User: How does this starting design, a 63-residue minibinder, sit on its target, the mannose-specific IIB component of a bacterial PTS system?

Target: MFWVRVDNRLIHGQVVEAWVPFMDAKCIIVGNDELSRDEFQQEIMSLAIPRAVESAFLPIDALAADSRLKAPARESTLLLFSTCLDVRRAVEKGLSISILNIGNLHYSQGKRQVSPSVSIGPDDEACLRFLQDKGVELDFRCVPNDPVSVRFT

Starting design: SLRMVFVNLVIEFAAKEGLFKEAETLAYYGAKYEYGDPGLDKEEAKREIDEMMKETVAKLFAQ

Folding the sequences together gives this model.
């Protein structure tokens, strides 16, 4: 099984302290073209990852072929994206996602707030509607103990 | 931008490891890069913050 989250900050304390323990993650994969090419940034991000947890930093195009992201998954895996557009790009390339957690999208002018930690603009909405049309369930919890009560229409 | 995500991560870990001078210095250079004066040479500011991050990360891995 793998869990998918979009978070503008990628890996930070809330992810490590809440989501990794919640799902007993054995592996963290970050799908990000820039990060996949930058060994120094990968080294920094790895400081945030527990030593027992395997990590990988992959370009978007490589995600659908990765054995850890295919059913049945061998290990509990957390897949992270920084933007909704990157999630859409991965699905367009064949990645199968059942549930997407929309955990942290920063406010900026022209965006509307959907939850305390999530603001979306027109581009985000288009990506999320595309994902819903593909059968992806949207989950707006910031932490696992939050109620699944936010509806996207 | 990802640069500030990584700057903030390095600050956090530097503070956790007792590298408080390094954390304060990075916070200064991060703010200079992010909110600097209109006349600021953005490319020089980028080089400065990247160099300070590399030095701090090297100390973190030596721990």
């Amino acid at each position: 099984m793998f869990w998918v989250r979009v978070d503008n900050r990628l890996i930070h304390g809330q992810v490590v302290e809440a989501w990794v323990p919640f799902m007993d993650a054995k592996c963290i994969i970050v799908g990000n073209d820039e990060l996949s090419r930058d060994e120094f940034q990968q080294e920094i991000m790895s400081l945030a990852i527990p030593r027992a947890v395997e990590s990988a930093f992959l370009p978007i195009d490589a995600l659908a072929a990765d054995s850890r992201l295919k059913a049945p998954a061998r290990e509990s895996t957390l897949l992270l994206f920084s933007t909704c557009l990157d999630v859409r790009r991965a699905v367009e390339k064949g990645l199968s996602i059942s549930i997407l957690n929309i955990g942290n999208l920063h406010y900026s002018q022209g965006k509307r707030q959907v939850s305390p930690s999530v603001s979306i603009g027109p581009d985000d909405e288009a990506c999320l509607r595309f994902l819903q049309d593909k059968g992806v369930e949207l989950d707006f919890r910031c932490v696992p103990n939050d109620p699944v009560s936010v509806r996207f229409t | 931008s990802l640069r500030m995500v990584f700057v903030n991560l390095v600050i956090e870990f530097a503070a956790k490891e007792g590298l408080f001078k390094e954390a304060e210095t990075l916070a200064y250079y991060g703010a200079k890069y992010e909110y600097g004066d209109p006349g600021l040479d953005k490319e020089e500011a980028k080089r400065e913050i990247d160099e300070m991050m590399k030095e701090t990360v090297a100390k973190l891995f030596a721990q």

Advisor: It uses helices 1 and 3. On helix 1, binder L2 meets target E34, and binder V5 meets target loop residue R9. Binder F6 nestles among target L35, Q41, I44 and M45, while binder L9, V10 and F13 cover a hydrophobic helical patch of target I44, M45, L47 and A48. On helix 3, binder M53, K54 and V57 gather around target F40, with V57 also reaching target I44, and binder F61 lies against target E43 and L47.

All structures and changes in binding discussed here are computed, and none has been checked by measurement. Each round edits the parent, meaning the best design so far.

User: What does F6→Q do?

Advisor: Predicted affinity is lower. The binder's ring lay among target L35, Q41, I44 and M45, and the glutamine variant cannot be placed reliably. A flexible, polar amide probably covers this largely greasy site less well.

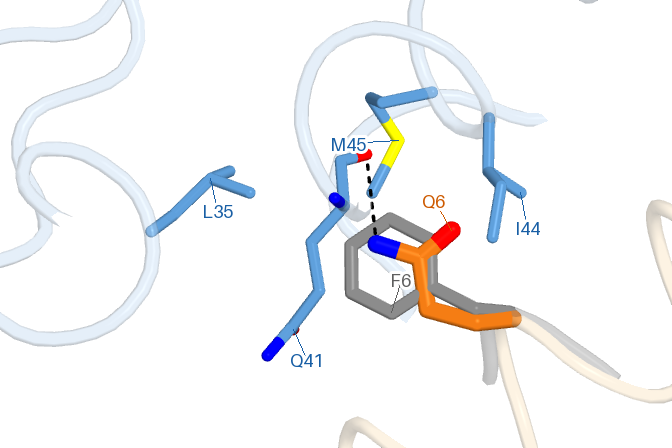
Binder F6→Q by target L35, Q41, I44 and M45, with the old side chain gray, the new one orange and target residues blue. The close-ups each come from a single predicted structure, whose polar contacts are dashed; some don't hold up in repeat predictions, and the text doesn't count them.

User: And F13→W?

Advisor: Predicted binding is greatly reduced. Binder F13 rested on target L47 and A48, and no dependable arrangement emerges with tryptophan. Its double ring may be too bulky to lie against the target helix.

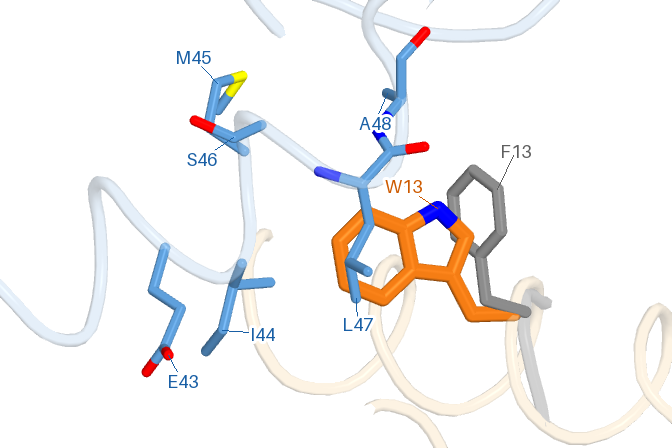
Binder F13→W, laid onto the parent's pose, near target I44, L47 and A48.

User: What about K54→V+F61→G?

Advisor: Predicted binding is essentially unchanged, so the parent stays. Valine touches target F40 as lysine did, while glycine gives up the ring's contacts with target E43 and L47. That suggests binder F61 adds little, although the edits could offset each other.

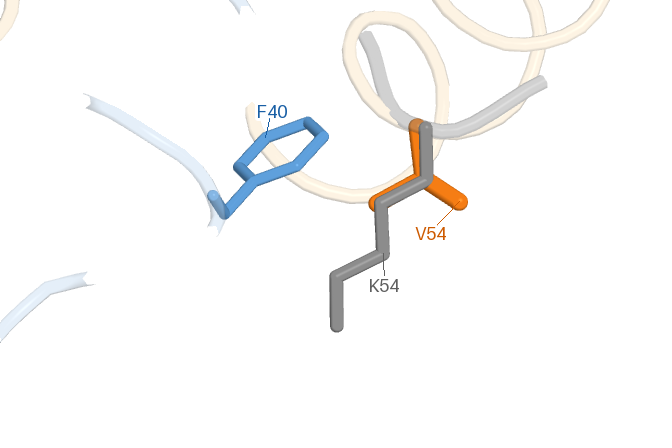
Binder K54→V beside target F40.

User: How does V5→W fare?

Advisor: It gives a poorer predicted binder. Binder V5 sat against target R9, and the tryptophan's placement is uncertain. Tryptophan can stack on arginine, but there may be too little room beside this loop.

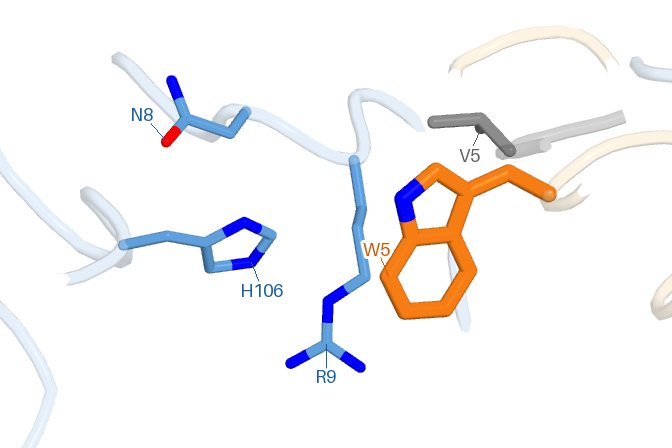
Binder V5→W near target N8, R9 and H106.

User: And F61→A?

Advisor: Predicted affinity is about the same, and the edit is not kept. Alanine no longer reaches target E43 or L47. Perhaps the ring gained little from lying partly against a charged carboxylate.

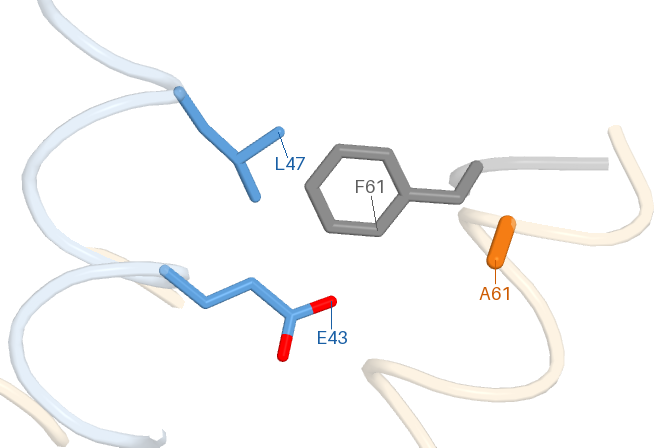
Binder F61→A beside target E43 and L47.

User: What happens with L2→R+V10→M?

Advisor: Predicted affinity decreases sharply. Binder L2 touched target E34 and binder V10 touched target I44, but the variant has no trustworthy modelled position. Arginine near glutamate looks attractive, yet either longer side chain could disturb the fit, and their effects cannot be separated.

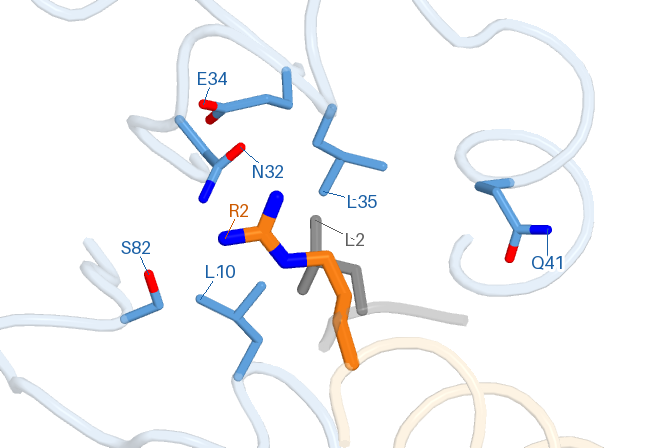
Binder L2→R near target L10, E34, L35 and Q41.

User: What about L9→S?

Advisor: It is predicted to diminish binding. Binder L9 covered target I44 and M45, and where the serine variant sits is unclear. A small hydroxyl side chain probably leaves those hydrophobic residues poorly covered.

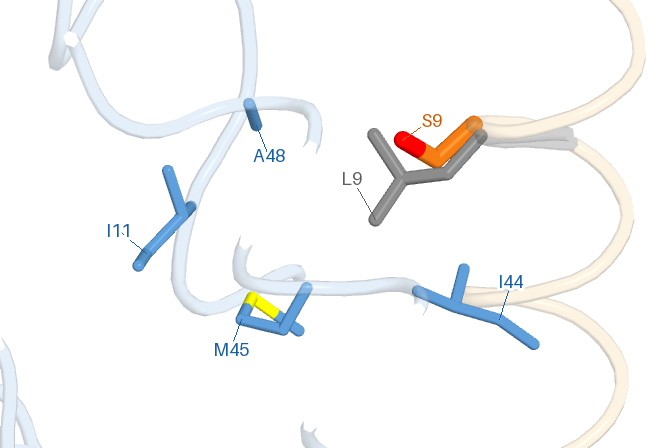
Binder L9→S, laid onto the parent's pose, near target I11, I44, M45 and A48.

User: And F13→L+K54→R?

Advisor: Predicted affinity is much higher, and this becomes the parent. Leucine keeps the ring's contacts with target L47 and A48, and arginine lies on target F40 as lysine did. Elsewhere, binder E12 gains a hydrogen bond to the backbone of target G13. The smaller leucine may let helix 1 settle better, or arginine's flat end may suit the target's aromatic ring, but neither edit can be credited alone.

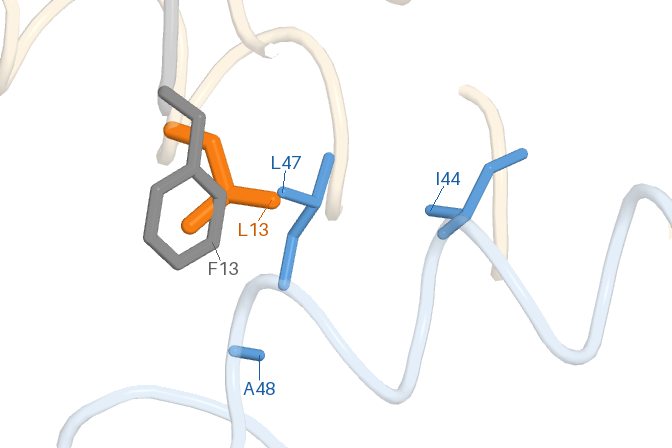
Binder F13→L beside target I44, L47 and A48.

User: What does L9→F do to this parent?

Advisor: It makes a far poorer predicted binder. Binder L9 touches target I44, M45 and A48 in this parent, whereas phenylalanine misses M45. Binder E12 also loses its hydrogen bond, and binder L13 leaves target A48. The rigid ring seems to push its neighbours out of place.

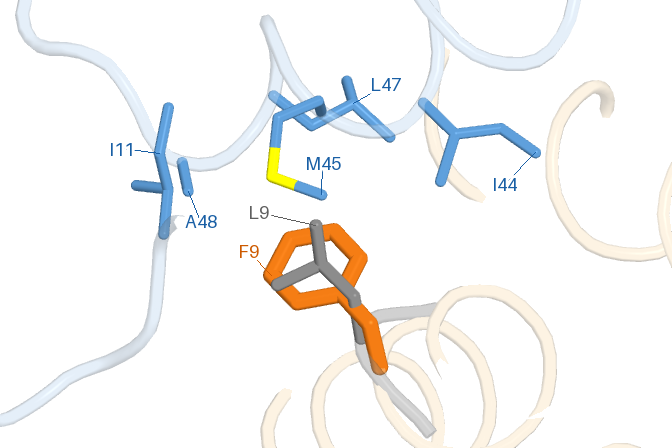
Binder L9→F among target I11, I44, M45 and A48.

User: How about F61→K?

Advisor: Predicted binding is improved, and the edit is carried forward. Like the ring, lysine lies along target E43 and L47, but it adds a salt bridge to E43. It plausibly suits this mixed surface by offering a hydrocarbon stem to the leucine and a positive tip to the glutamate.

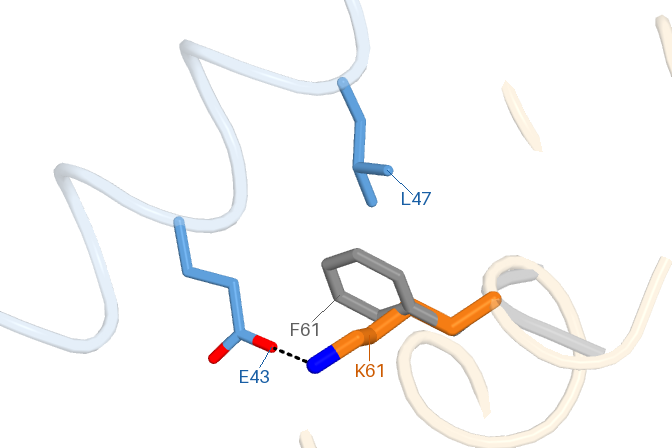
Binder F61→K beside target E43 and L47.

User: And F6→L+L9→Y?

Advisor: Predicted affinity is much lower. Binder L6 retains target Q41 and I44 but loses L35 and M45. Binder Y9 touches target A48 and hydrogen-bonds to its backbone, yet abandons target I44 and M45. Binder L2 also loses a backbone hydrogen bond to target E34. The new bond apparently cannot repay these losses, though each edit's share is unknown.

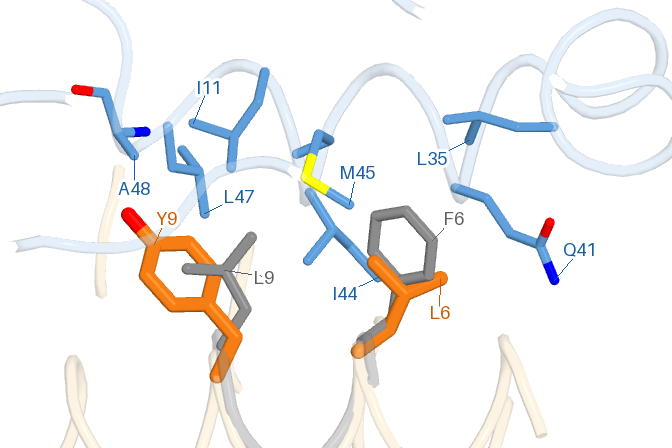
Binder F6→L+L9→Y among target L35, Q41, I44, M45 and A48.

User: What comes of R54→V+V57→M?

Advisor: Predicted binding is strongly reduced. Binder position 54 still touches target F40, and methionine adds target E43 and L47 to the F40 and I44 that valine met. However, binder L2 loses its contact with target L10 and its bond to target E34. Methionine may shift the binder, or losing arginine may matter.

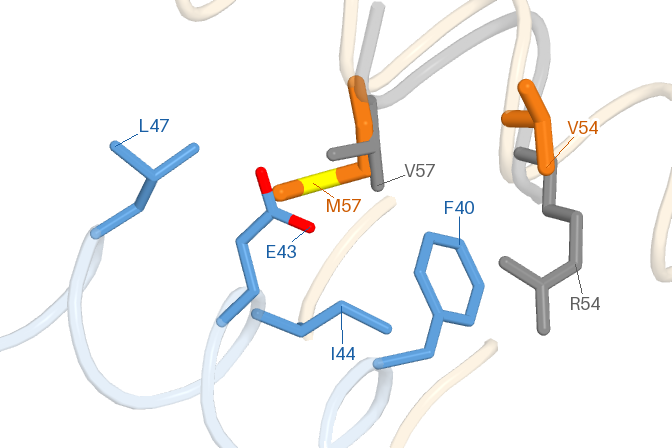
Binder R54→V+V57→M near target F40, E43, I44 and L47.

User: And V57→W?

Advisor: Predicted affinity decreases steeply. Tryptophan also spreads beyond target F40 and I44 to E43 and L47, but binder M53 comes off target F40, and binder L2 suffers the same losses as in the previous round. Bulk here probably acts as a wedge, touching more locally while loosening the fit elsewhere.

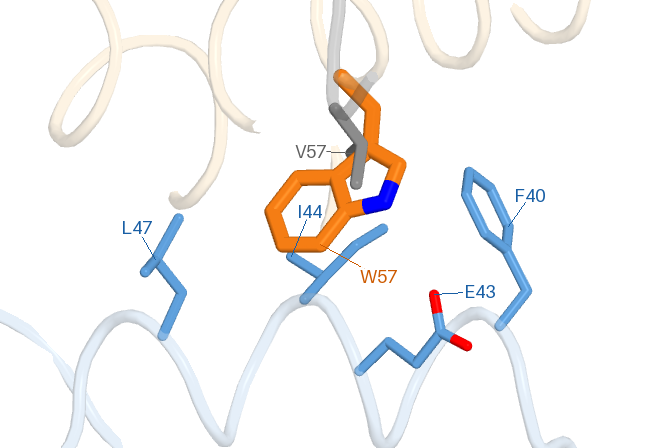
Binder V57→W near target F40, E43, I44 and L47.

User: What does F6→A do?

Advisor: Predicted binding is reduced. Alanine keeps only target Q41, losing L35, I44 and M45, and the contacts of binder L2 and V57 rearrange. A methyl group is presumably too small to fill the ring's space.

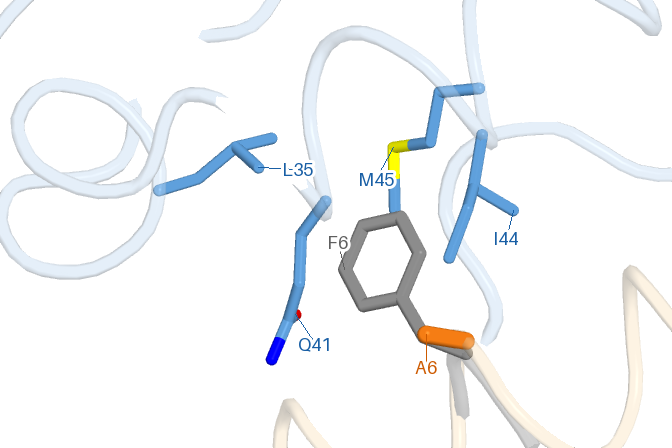
Binder F6→A among target L35, Q41, I44 and M45.

User: How does V5→A+V10→F fare?

Advisor: It is a much poorer predicted binder. The binder's valines met target R9 and I44 respectively, and the variant's placement is too uncertain to describe. Lost contact from alanine and crowding from phenylalanine are both possible causes.

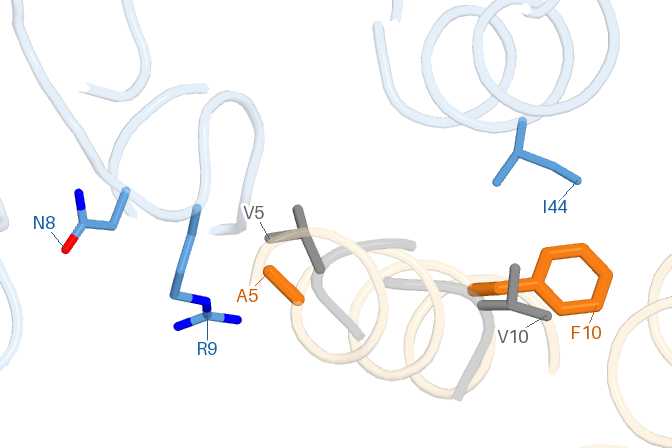
Binder V5→A+V10→F near target N8, R9 and I44.

User: And V5→W+L60→W?

Advisor: The pair is predicted to diminish binding greatly. In the parent, binder V5 meets target R9 and binder L60 meets target L47, but the variant yields no reliable arrangement. V5→W was unfavorable alone on an earlier parent, so it probably contributes, while the effect of L60→W is not isolated.

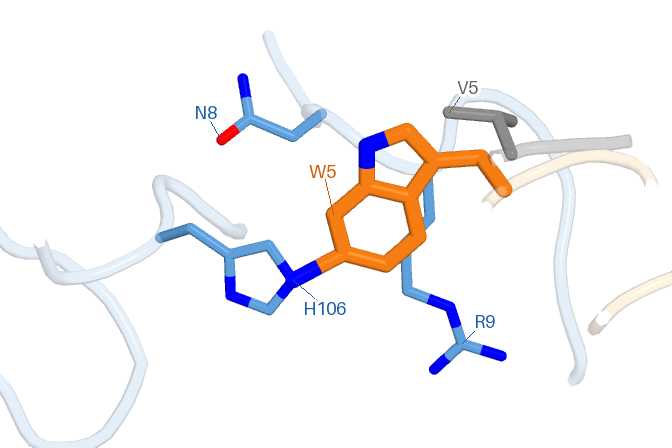
Binder V5→W beside target N8, R9 and H106.

User: What about L9→Y alone?

Advisor: Predicted affinity is far lower. Tyrosine keeps target I44 and A48 but loses M45. Binder L13 slips off target A48, and binder L2 loses target L10 and its bond to target E34. As with phenylalanine, an aromatic ring seems a poor match for leucine's space.

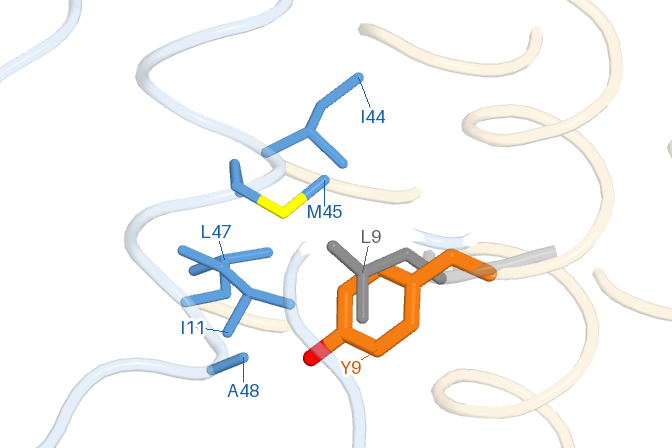
Binder L9→Y among target I11, I44, M45 and A48.

User: And R3→F?

Advisor: It is predicted to boost binding, and it joins the parent. Neither residue at this helix 1 position makes a lasting contact with the target, and binder V57 loses its contact with target I44. The contacts do not explain the gain.

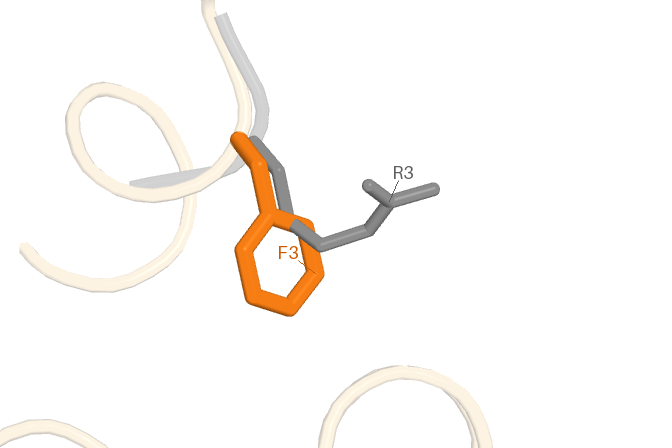
Binder R3→F, with no target residue close enough to be drawn.

User: What does F6→H do?

Advisor: Predicted binding is about unchanged, so the parent keeps F6. Histidine loses target L35 but holds Q41, I44 and M45, adding a hydrogen bond to the Q41 backbone. Given the glutamine and alanine results, a flat ring may be what matters, with the bond perhaps offsetting histidine's greater polarity.

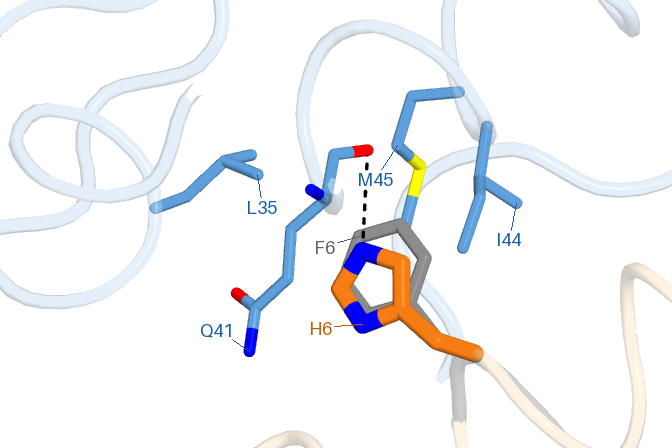
Binder F6→H among target L35, Q41, I44 and M45.

User: Which design is best overall?

Advisor: The one carrying R3→F+F13→L+K54→R+F61→K. Its predicted affinity is far higher than the starting design's, and its interface is modelled with confidence.

Final design: SLFMVFVNLVIELAAKEGLFKEAETLAYYGAKYEYGDPGLDKEEAKREIDEMMRETVAKLKAQ

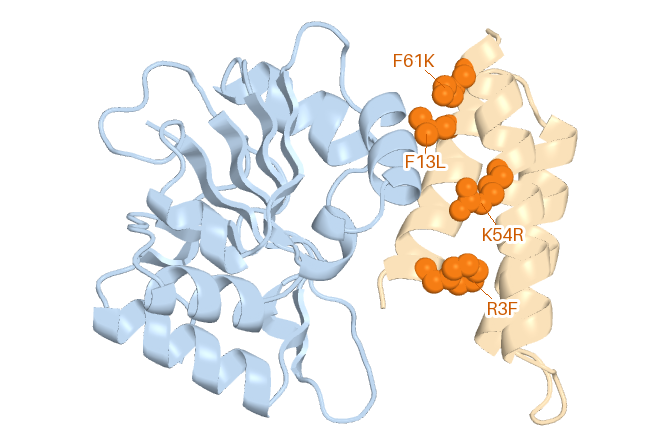
The whole final complex, with the target pale blue, the binder pale orange and side chains that differ from the start as orange spheres.

User: What does this target want from a binder?

Advisor: The predictions favor closely fitted, mostly hydrophobic cover over target F40, I44, M45, L47 and A48. On binder helix 1, that means a flat ring at position 6, either phenylalanine or histidine, and leucine at 9, flanked by L2, V5 and V10. Binder L13 and R54 are favored as a pair, accompanied by a hydrogen bond from binder E12 to the target G13 backbone. On helix 3, the predictions favor a compact valine at 57 and a lysine at 61 that pairs with target E43. They also favor phenylalanine at binder position 3, for no evident reason.

They argue against alanine or glutamine at binder position 6, serine, phenylalanine or tyrosine at 9, and tryptophan at 5, 13 or 57. On this surface, matching a side chain's size and shape to its space appears to matter more than adding contacts.